# Tuning a minibinder against a Rhizobium helix-turn-helix protein

The starting design was a 75-residue minibinder that laid its first and fourth helices against a largely helical patch of its target, an HTH cro/C1-type domain-containing protein from Rhizobium. All structures, and all judgments of whether a mutation strengthened, weakened or preserved binding, were computed rather than measured.

Target sequence: MHVFRLPKGALIDMNMVSKIAKSPVAPSVGALLAEARLARGYSLDDVAETTGLTVAEVAALENDADFDASRIRRTASALGILEKICDAPR

Starting design: SRKFELFFNALFNYVKYLVKDEEKLEKAEKYLREVLEEGMEKKKSKEEIKADFVIKLGIENPEILDWMEAFIDRQ

On binder helix 1, Arg2 and Lys3 formed salt bridges with the target's Asp46 and Glu49, while Leu6 and Ala10 rested against target Tyr42 and Ala78. Further along that helix, Asn13 hydrogen-bonded to the backbone of target Ser77, Tyr14 bonded to target Arg73, and both Tyr14 and Tyr17 touched target Leu82.

On binder helix 4, Glu63 engaged target Ser70 and Arg73. Trp67 lay against target Thr51, Arg74 and Ser77 and hydrogen-bonded to the Thr50 backbone. Binder Ala70 met target Gly52, and the binder's own Arg74 bonded to the backbone of target Leu53.

Each round mutated the working design, meaning the best binder so far.

## Round 1: Val15Phe/Tyr17Glu/Trp67Tyr

With Val15Phe/Tyr17Glu/Trp67Tyr, predicted binding was far weaker, and the starting design stayed. The variant could not be placed reliably on the target. Binder Val15 had made no lasting contact, but Tyr17 had covered target Leu82, and Trp67 had reached from target Thr50 to Ser77. Losing either ring could have been costly, though their effects were not separated.

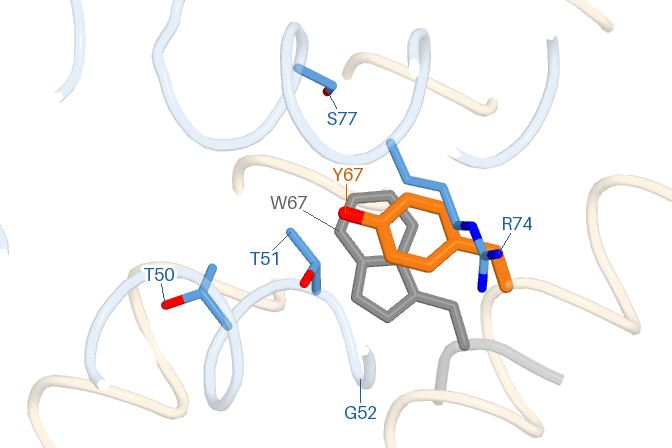
Trp67Tyr beside target Thr50, Thr51, Gly52, Arg74 and Ser77, with the old side chain gray, the new one orange and target residues blue. Only one of the repeated predictions is pictured each time, with dashes for its possible hydrogen bonds; only those that persist from model to model count as bonds in the text.

## Round 2: Glu29Lys

Glu29Lys left predicted binding essentially unchanged and was not kept. Neither side chain at this helix 2 position engaged the target steadily, which probably explains why a charge reversal mattered so little.

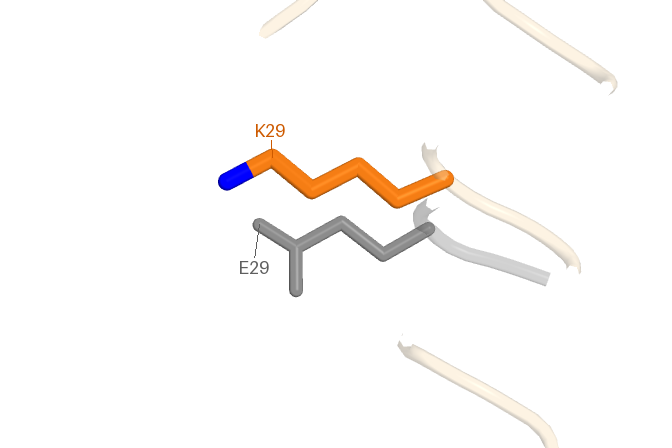
Glu29Lys, with no target residue near enough to draw.

## Round 3: Leu6Met

The Leu6Met variant was predicted to bind better and became the working design. Leucine on helix 1 had leaned on target Tyr42; methionine kept that contact and also reached target Asp46. Its longer, flexible side chain may have followed the surface more closely than branched leucine could.

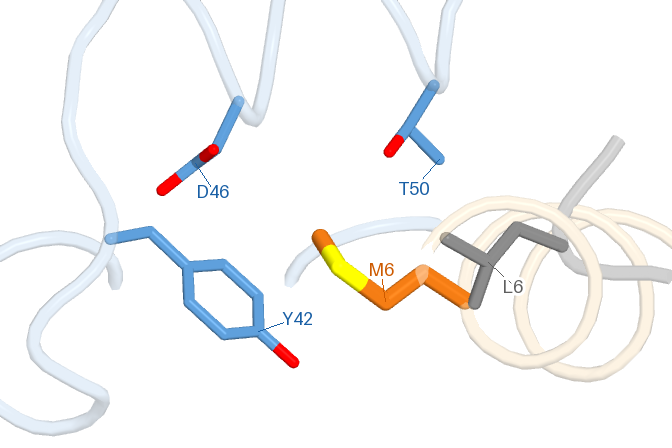
Leu6Met with target Tyr42, Asp46 and Thr50.

## Round 4: Ala70Asp

Ala70Asp improved predicted binding and was carried forward. In the working design, this helix 4 alanine had only grazed target Gly52 and Arg74. Aspartate formed a salt bridge with that arginine, and the binder's Arg74 gained a hydrogen bond to the target's Gly52 backbone. Giving a nearby positive charge a partner was the likely benefit.

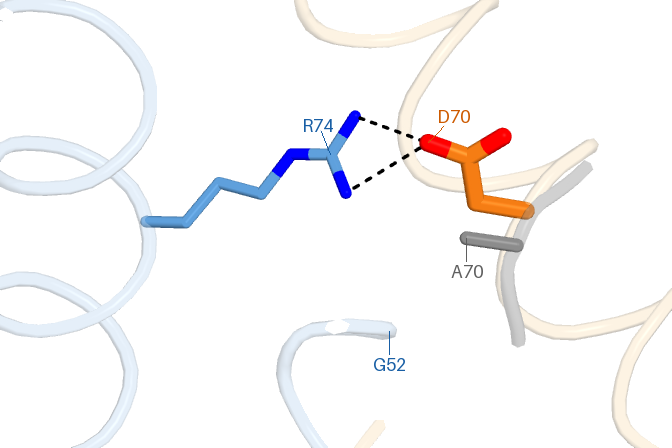
Ala70Asp with target Gly52 and Arg74.

## Round 5: Phe7His

After Phe7His, predicted binding was much weaker, so phenylalanine stayed. Histidine actually sat more firmly against target Thr50, which phenylalanine had merely brushed. Elsewhere on binder helix 1, however, Lys3 lost its packing against target Glu49, and Tyr14 lost its hydrogen bond to target Arg73 and its contact with Leu82, while gaining one with Ser77. The more polar ring may have disturbed how the whole helix sat.

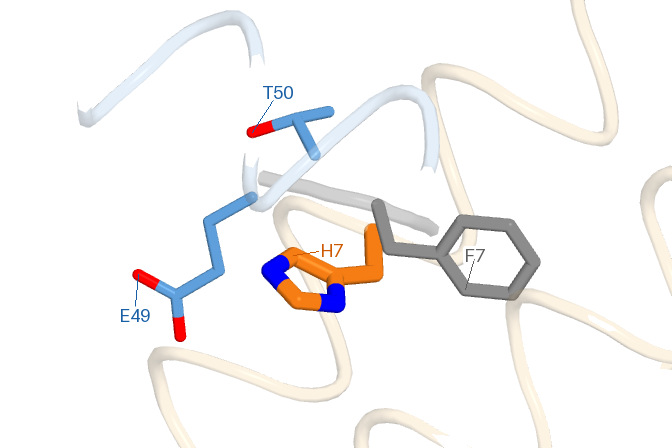
Phe7His with target Glu49 and Thr50.

## Round 6: Ile55Lys

Ile55Lys made predicted binding far stronger and joined the working design. Neither residue at this helix 3 position held a steady target contact, and binder Arg74 even lost its hydrogen bond to target Gly52. The contacts did not explain the gain; an effect on the binder's own fold is one possibility.

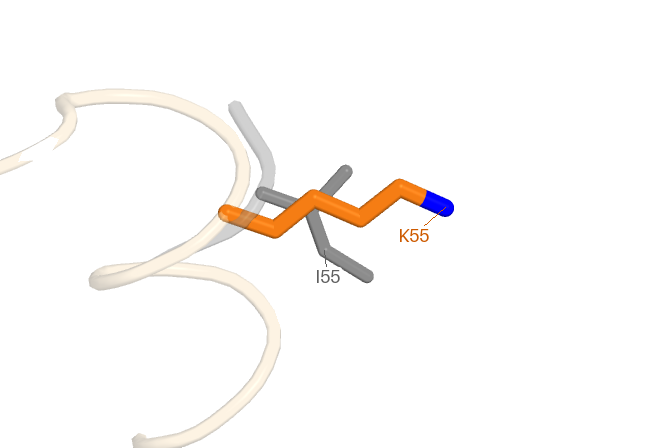
Ile55Lys, with no target residue within drawing distance.

## Round 7: Phe7Leu/Phe71Tyr/Ile72Phe

The Phe7Leu/Phe71Tyr/Ile72Phe variant was predicted to bind better, and all three mutations were kept. On helix 4, Tyr71 settled against target Glu49 and Thr50, which phenylalanine had only skimmed. Binder position 7 still just grazed Thr50, and position 72 remained without a steady partner.

The backbones of binder Ala10 and Tyr14 gained hydrogen bonds to target Ser77, and Tyr14 also pressed against that serine, while Tyr17 lost touch with target Glu83. Closer seating plausibly helped, but no single mutation could be credited.

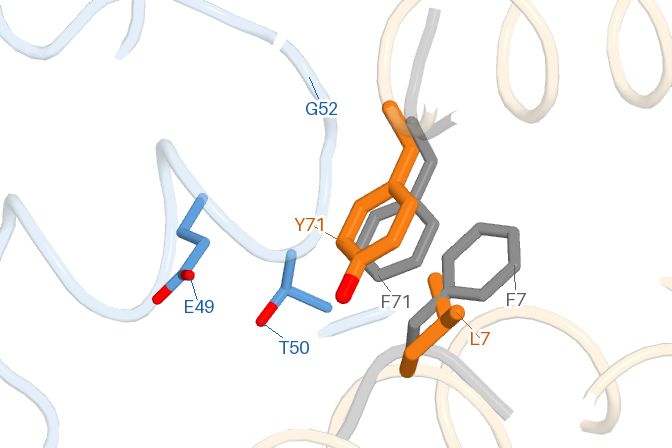
Phe71Tyr and Phe7Leu with target Glu49, Thr50 and Gly52.

## Round 8: Ala10Met/Asn13Glu/Tyr14Glu

Ala10Met/Asn13Glu/Tyr14Glu greatly reduced predicted binding and was set aside. The new helix 1 residues all found partners: Met10 reached target Thr50, Arg74, Ser77 and Ala78, Glu13 bonded to the target's Leu82 backbone, and Glu14 paired with target Arg73.

However, the tyrosine ring over Leu82 was gone, binder Trp67 lost contact with target Thr51 and Ser77 as it shifted onto Thr50, and binder Glu63 lost its bond to target Ser70. The bulkier methionine may have crowded the tryptophan, so that new contacts came at the expense of more useful ones.

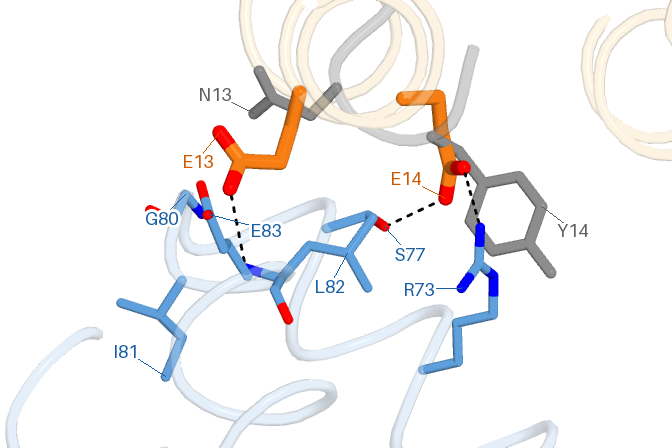
Asn13Glu and Tyr14Glu with target Arg73, Ser77, Gly80 and Leu82.

## Round 9: Asn13Asp

Predicted binding was about the same with Asn13Asp, and asparagine stayed. Aspartate hydrogen-bonded to the target backbone at Leu82 instead of Ser77 and also touched Gly80. Binder Tyr17 and Lys20 picked up target Glu83, while the backbone bonds from binder Ala10 and Tyr14 to Ser77 disappeared. Gains and losses seemingly cancelled.

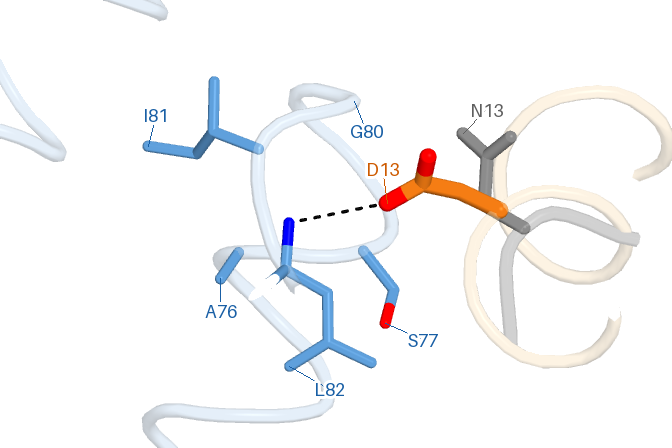
Asn13Asp with target Ala76, Ser77, Gly80, Ile81 and Leu82.

## Round 10: Tyr71Glu

The Tyr71Glu variant was predicted to bind far worse and was dropped. Glutamate bonded to the target's Gly52 backbone but gave up the ring's contacts with Glu49 and Thr50. Binder Tyr14 and Asp70 also came away from target Arg73 and Gly52, respectively. Removing a flat surface and placing negative charge near Glu49 probably both hurt.

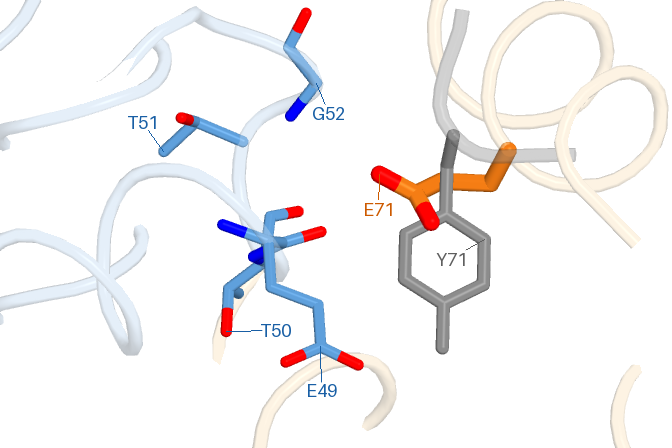
Tyr71Glu with target Glu49, Thr50, Thr51 and Gly52.

## Round 11: Lys3Ser/Trp67Gln/Arg74Gln

Lys3Ser/Trp67Gln/Arg74Gln gave much weaker predicted binding and was discarded. No dependable bound arrangement emerged. The mutations removed the charge paired with target Glu49, the broad ring against target Thr51, Arg74 and Ser77, and the arginine that reached the target's Leu53 backbone. Smaller, neutral side chains presumably could not fill all those roles.

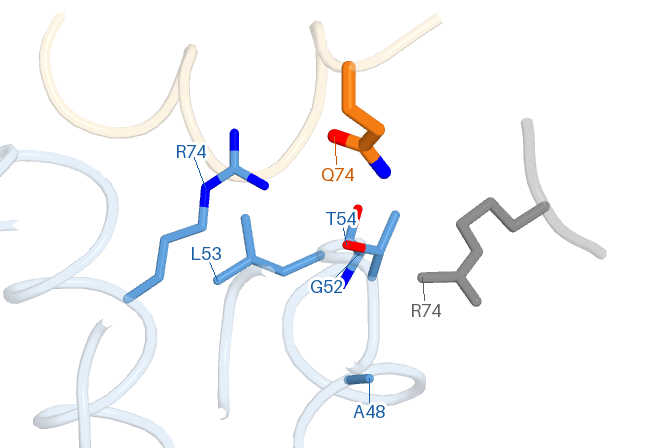
Binder Arg74Gln, laid onto the earlier design's pose, with target Ala48, Gly52, Leu53, Thr54 and Arg74.

## Round 12: Tyr71His

With Tyr71His, predicted binding was effectively unchanged, so tyrosine remained. Histidine traded the packing against target Glu49 and Thr50 for a hydrogen bond to the Glu49 backbone. Set beside the glutamate result, this suggested that the site accepted a largely uncharged ring more readily than an acid.

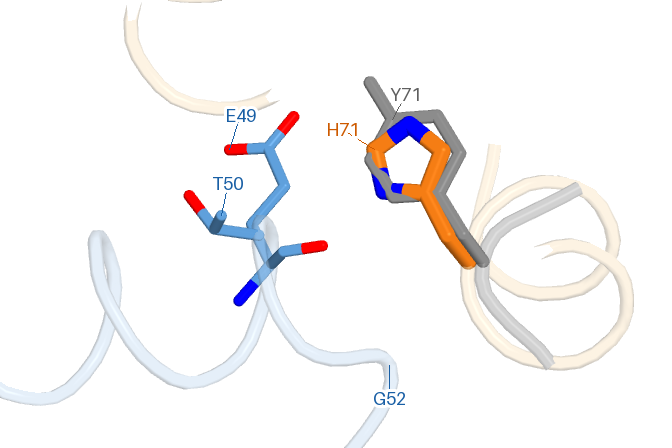
Tyr71His with target Glu49, Thr50 and Gly52.

## Round 13: Tyr14Lys/Asp70Gly/Gln75Met

Tyr14Lys/Asp70Gly/Gln75Met sharply reduced predicted binding and was not adopted. The variant's placement was too uncertain to assign contacts. Lysine would have brought positive charge near target Arg73, where tyrosine had lain. Glycine removed the acid paired with target Arg74 and may have loosened helix 4. The binder's terminal Gln75 had only brushed target Glu49.

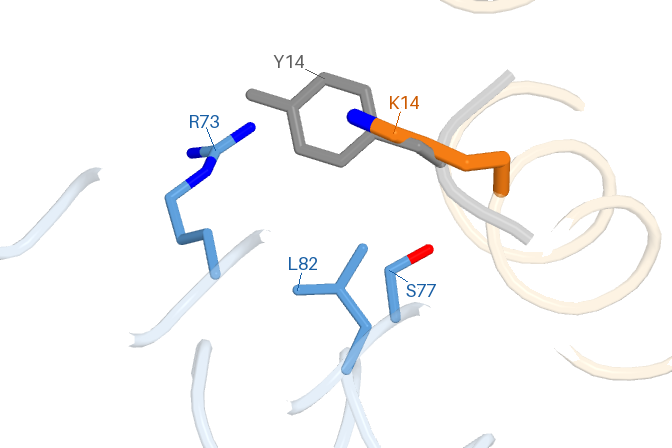
Tyr14Lys with target Arg73, Ser77 and Leu82.

## Round 14: Glu63Asp

Glu63Asp preserved predicted binding without displacing the working design. The shorter acid on helix 4 no longer nestled against target Ser70, but it kept the hydrogen bond to that serine and the salt bridge with target Arg73. Glutamate's extra length appeared dispensable.

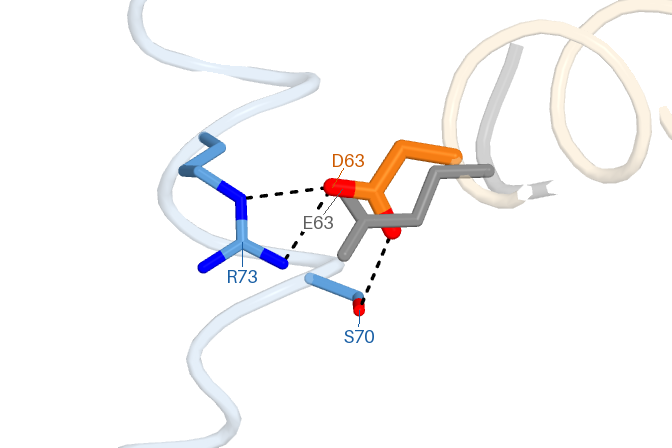
Glu63Asp with target Ser70 and Arg73.

## Round 15: Tyr14Arg/Arg74Trp/Gln75Arg

The Tyr14Arg/Arg74Trp/Gln75Arg variant was predicted to bind much worse and was rejected. It had no trustworthy position on the target. Again a positive side chain replaced the ring beside target Arg73 and Leu82, while tryptophan replaced the binder arginine that had held the target's Gly52–Leu53 loop. Either seemed a likelier cause than the change at lightly engaged position 75.

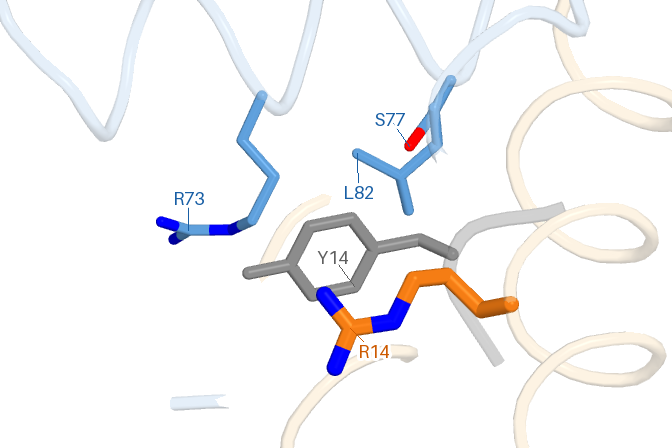
Tyr14Arg with target Arg73, Ser77 and Leu82.

## Round 16: Glu63Asn

Glu63Asn made little difference to predicted binding, and glutamate stayed. Asparagine lost the salt bridge with target Arg73, kept the hydrogen bond to target Ser70 and added one to the target's Arg90 backbone. Either the new bond compensated, or the salt bridge had contributed little.

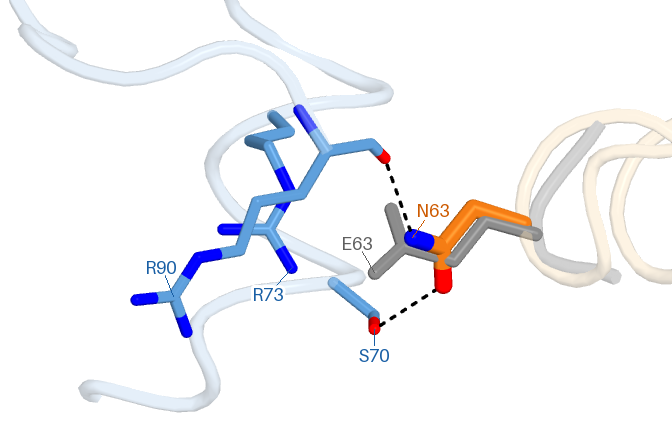
Glu63Asn with target Ser70, Arg73 and Arg90.

## Round 17: Glu63Lys

After Glu63Lys, predicted binding was again about level, and the working design stood. Lysine still bonded to target Ser70, and binder Tyr17 gained contact with target Arg90. Tolerance of a reversed charge strengthened the inference that the bridge to Arg73 was not essential.

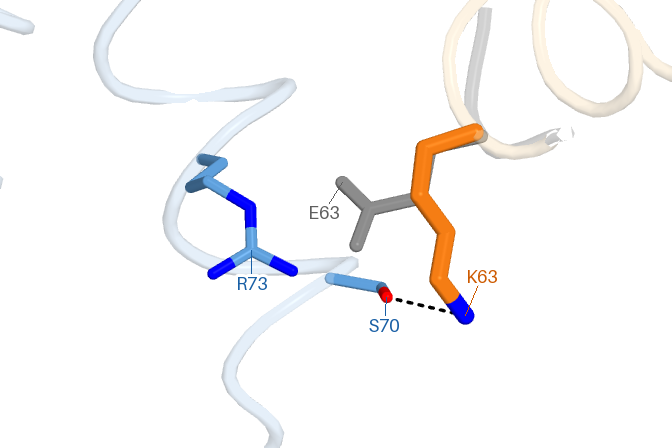
Glu63Lys with target Ser70 and Arg73.

## Round 18: Glu29Arg/Met40Phe/Leu57Val

Glu29Arg/Met40Phe/Leu57Val left predicted binding roughly where it was and was not carried forward. These positions on helices 2 and 3 had no persistent target contact before or after, consistent with the neutral result.

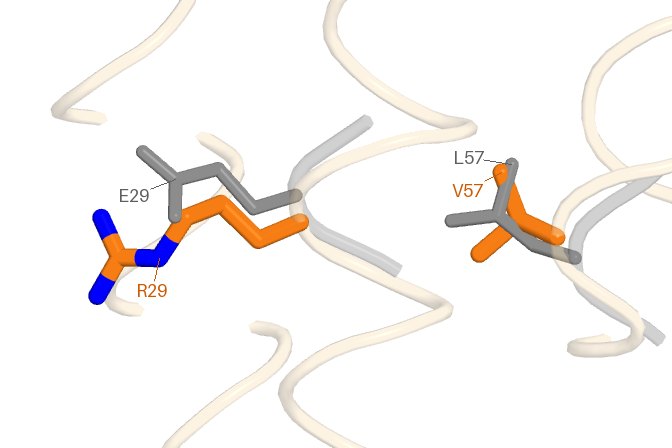
Glu29Arg and Leu57Val, with no target residue close enough to show.

## Round 19: Leu7Tyr/Tyr17Glu/Tyr71Phe

With Leu7Tyr/Tyr17Glu/Tyr71Phe, predicted binding was weaker, and the working design was retained. Binder Tyr17 had lain across target Arg73, Leu82 and Cys86. Glutamate touched Leu82 and Pro89 but sat near target Glu83, where repulsion was plausible.

Binder positions 7 and 71 kept their contacts. Still, the backbone bonds to target Ser77 were lost, and binder Asp70 shifted its packing from target Gly52 to Arg74, so the decline could not be assigned to glutamate alone.

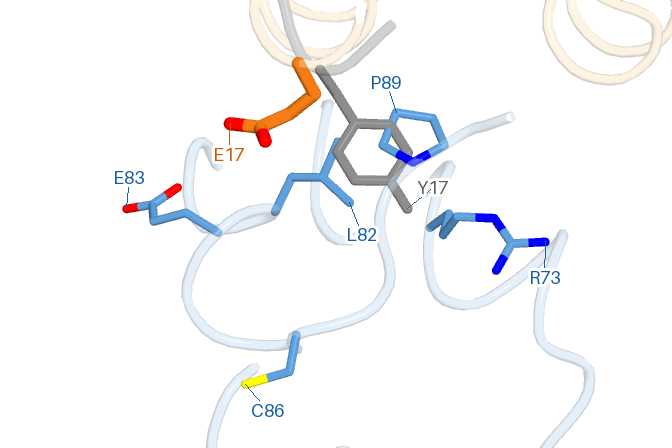
Tyr17Glu with target Arg73, Leu82, Glu83, Cys86 and Pro89.

## The final design and what the target favors

The best design was the one from round 7, carrying Leu6Met/Phe7Leu/Ile55Lys/Ala70Asp/Phe71Tyr/Ile72Phe. It was predicted to bind far better than the start, with a confidently modelled interface.

Final design: SRKFEMLFNALFNYVKYLVKDEEKLEKAEKYLREVLEEGMEKKKSKEEIKADFVKKLGIENPEILDWMEDYFDRQ

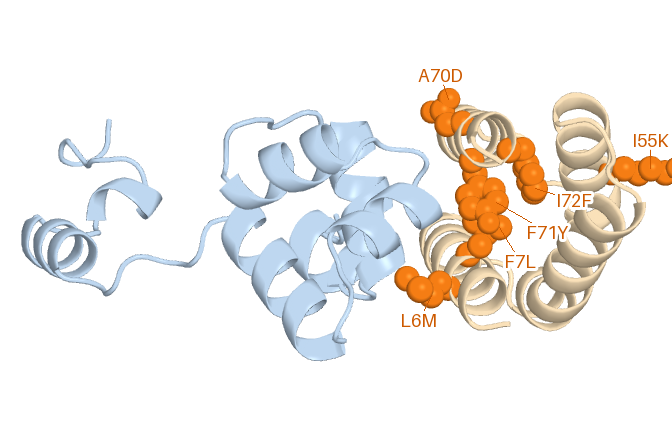
The final complex, with the target pale blue, the binder pale orange and side chains that differ from the start as orange spheres.

The predictions favored an interface built around aromatic side chains on binder helices 1 and 4: Tyr14 and Tyr17 over target Arg73 and Leu82, and Trp67 against target Thr51, Arg74 and Ser77, with a small Ala10 nearby. Every variant replacing one of these fared worse, although each carried other mutations too. At binder position 71, beside target Glu49, tyrosine and histidine served about equally well.

Around that center, the predictions favored methionine at binder position 6 and aspartate at 70, opposite target Arg74. The best design also kept positive residues at 2 and 3, facing target Asp46 and Glu49, and arginine at 74, reaching the target's loop backbone. Lysine at 55 was strongly favored despite lacking steady target contact. Position 13 accepted asparagine or aspartate, and position 63 accepted every polar residue tried, each of which bonded to target Ser70.

The clearest things to avoid were histidine at binder position 7 and glutamate at 71. Combined mutations also argued against charge at 14, an acid at 17 and bulk at 10. Added contacts did not reliably raise predicted binding, particularly when the aromatic residues lost theirs.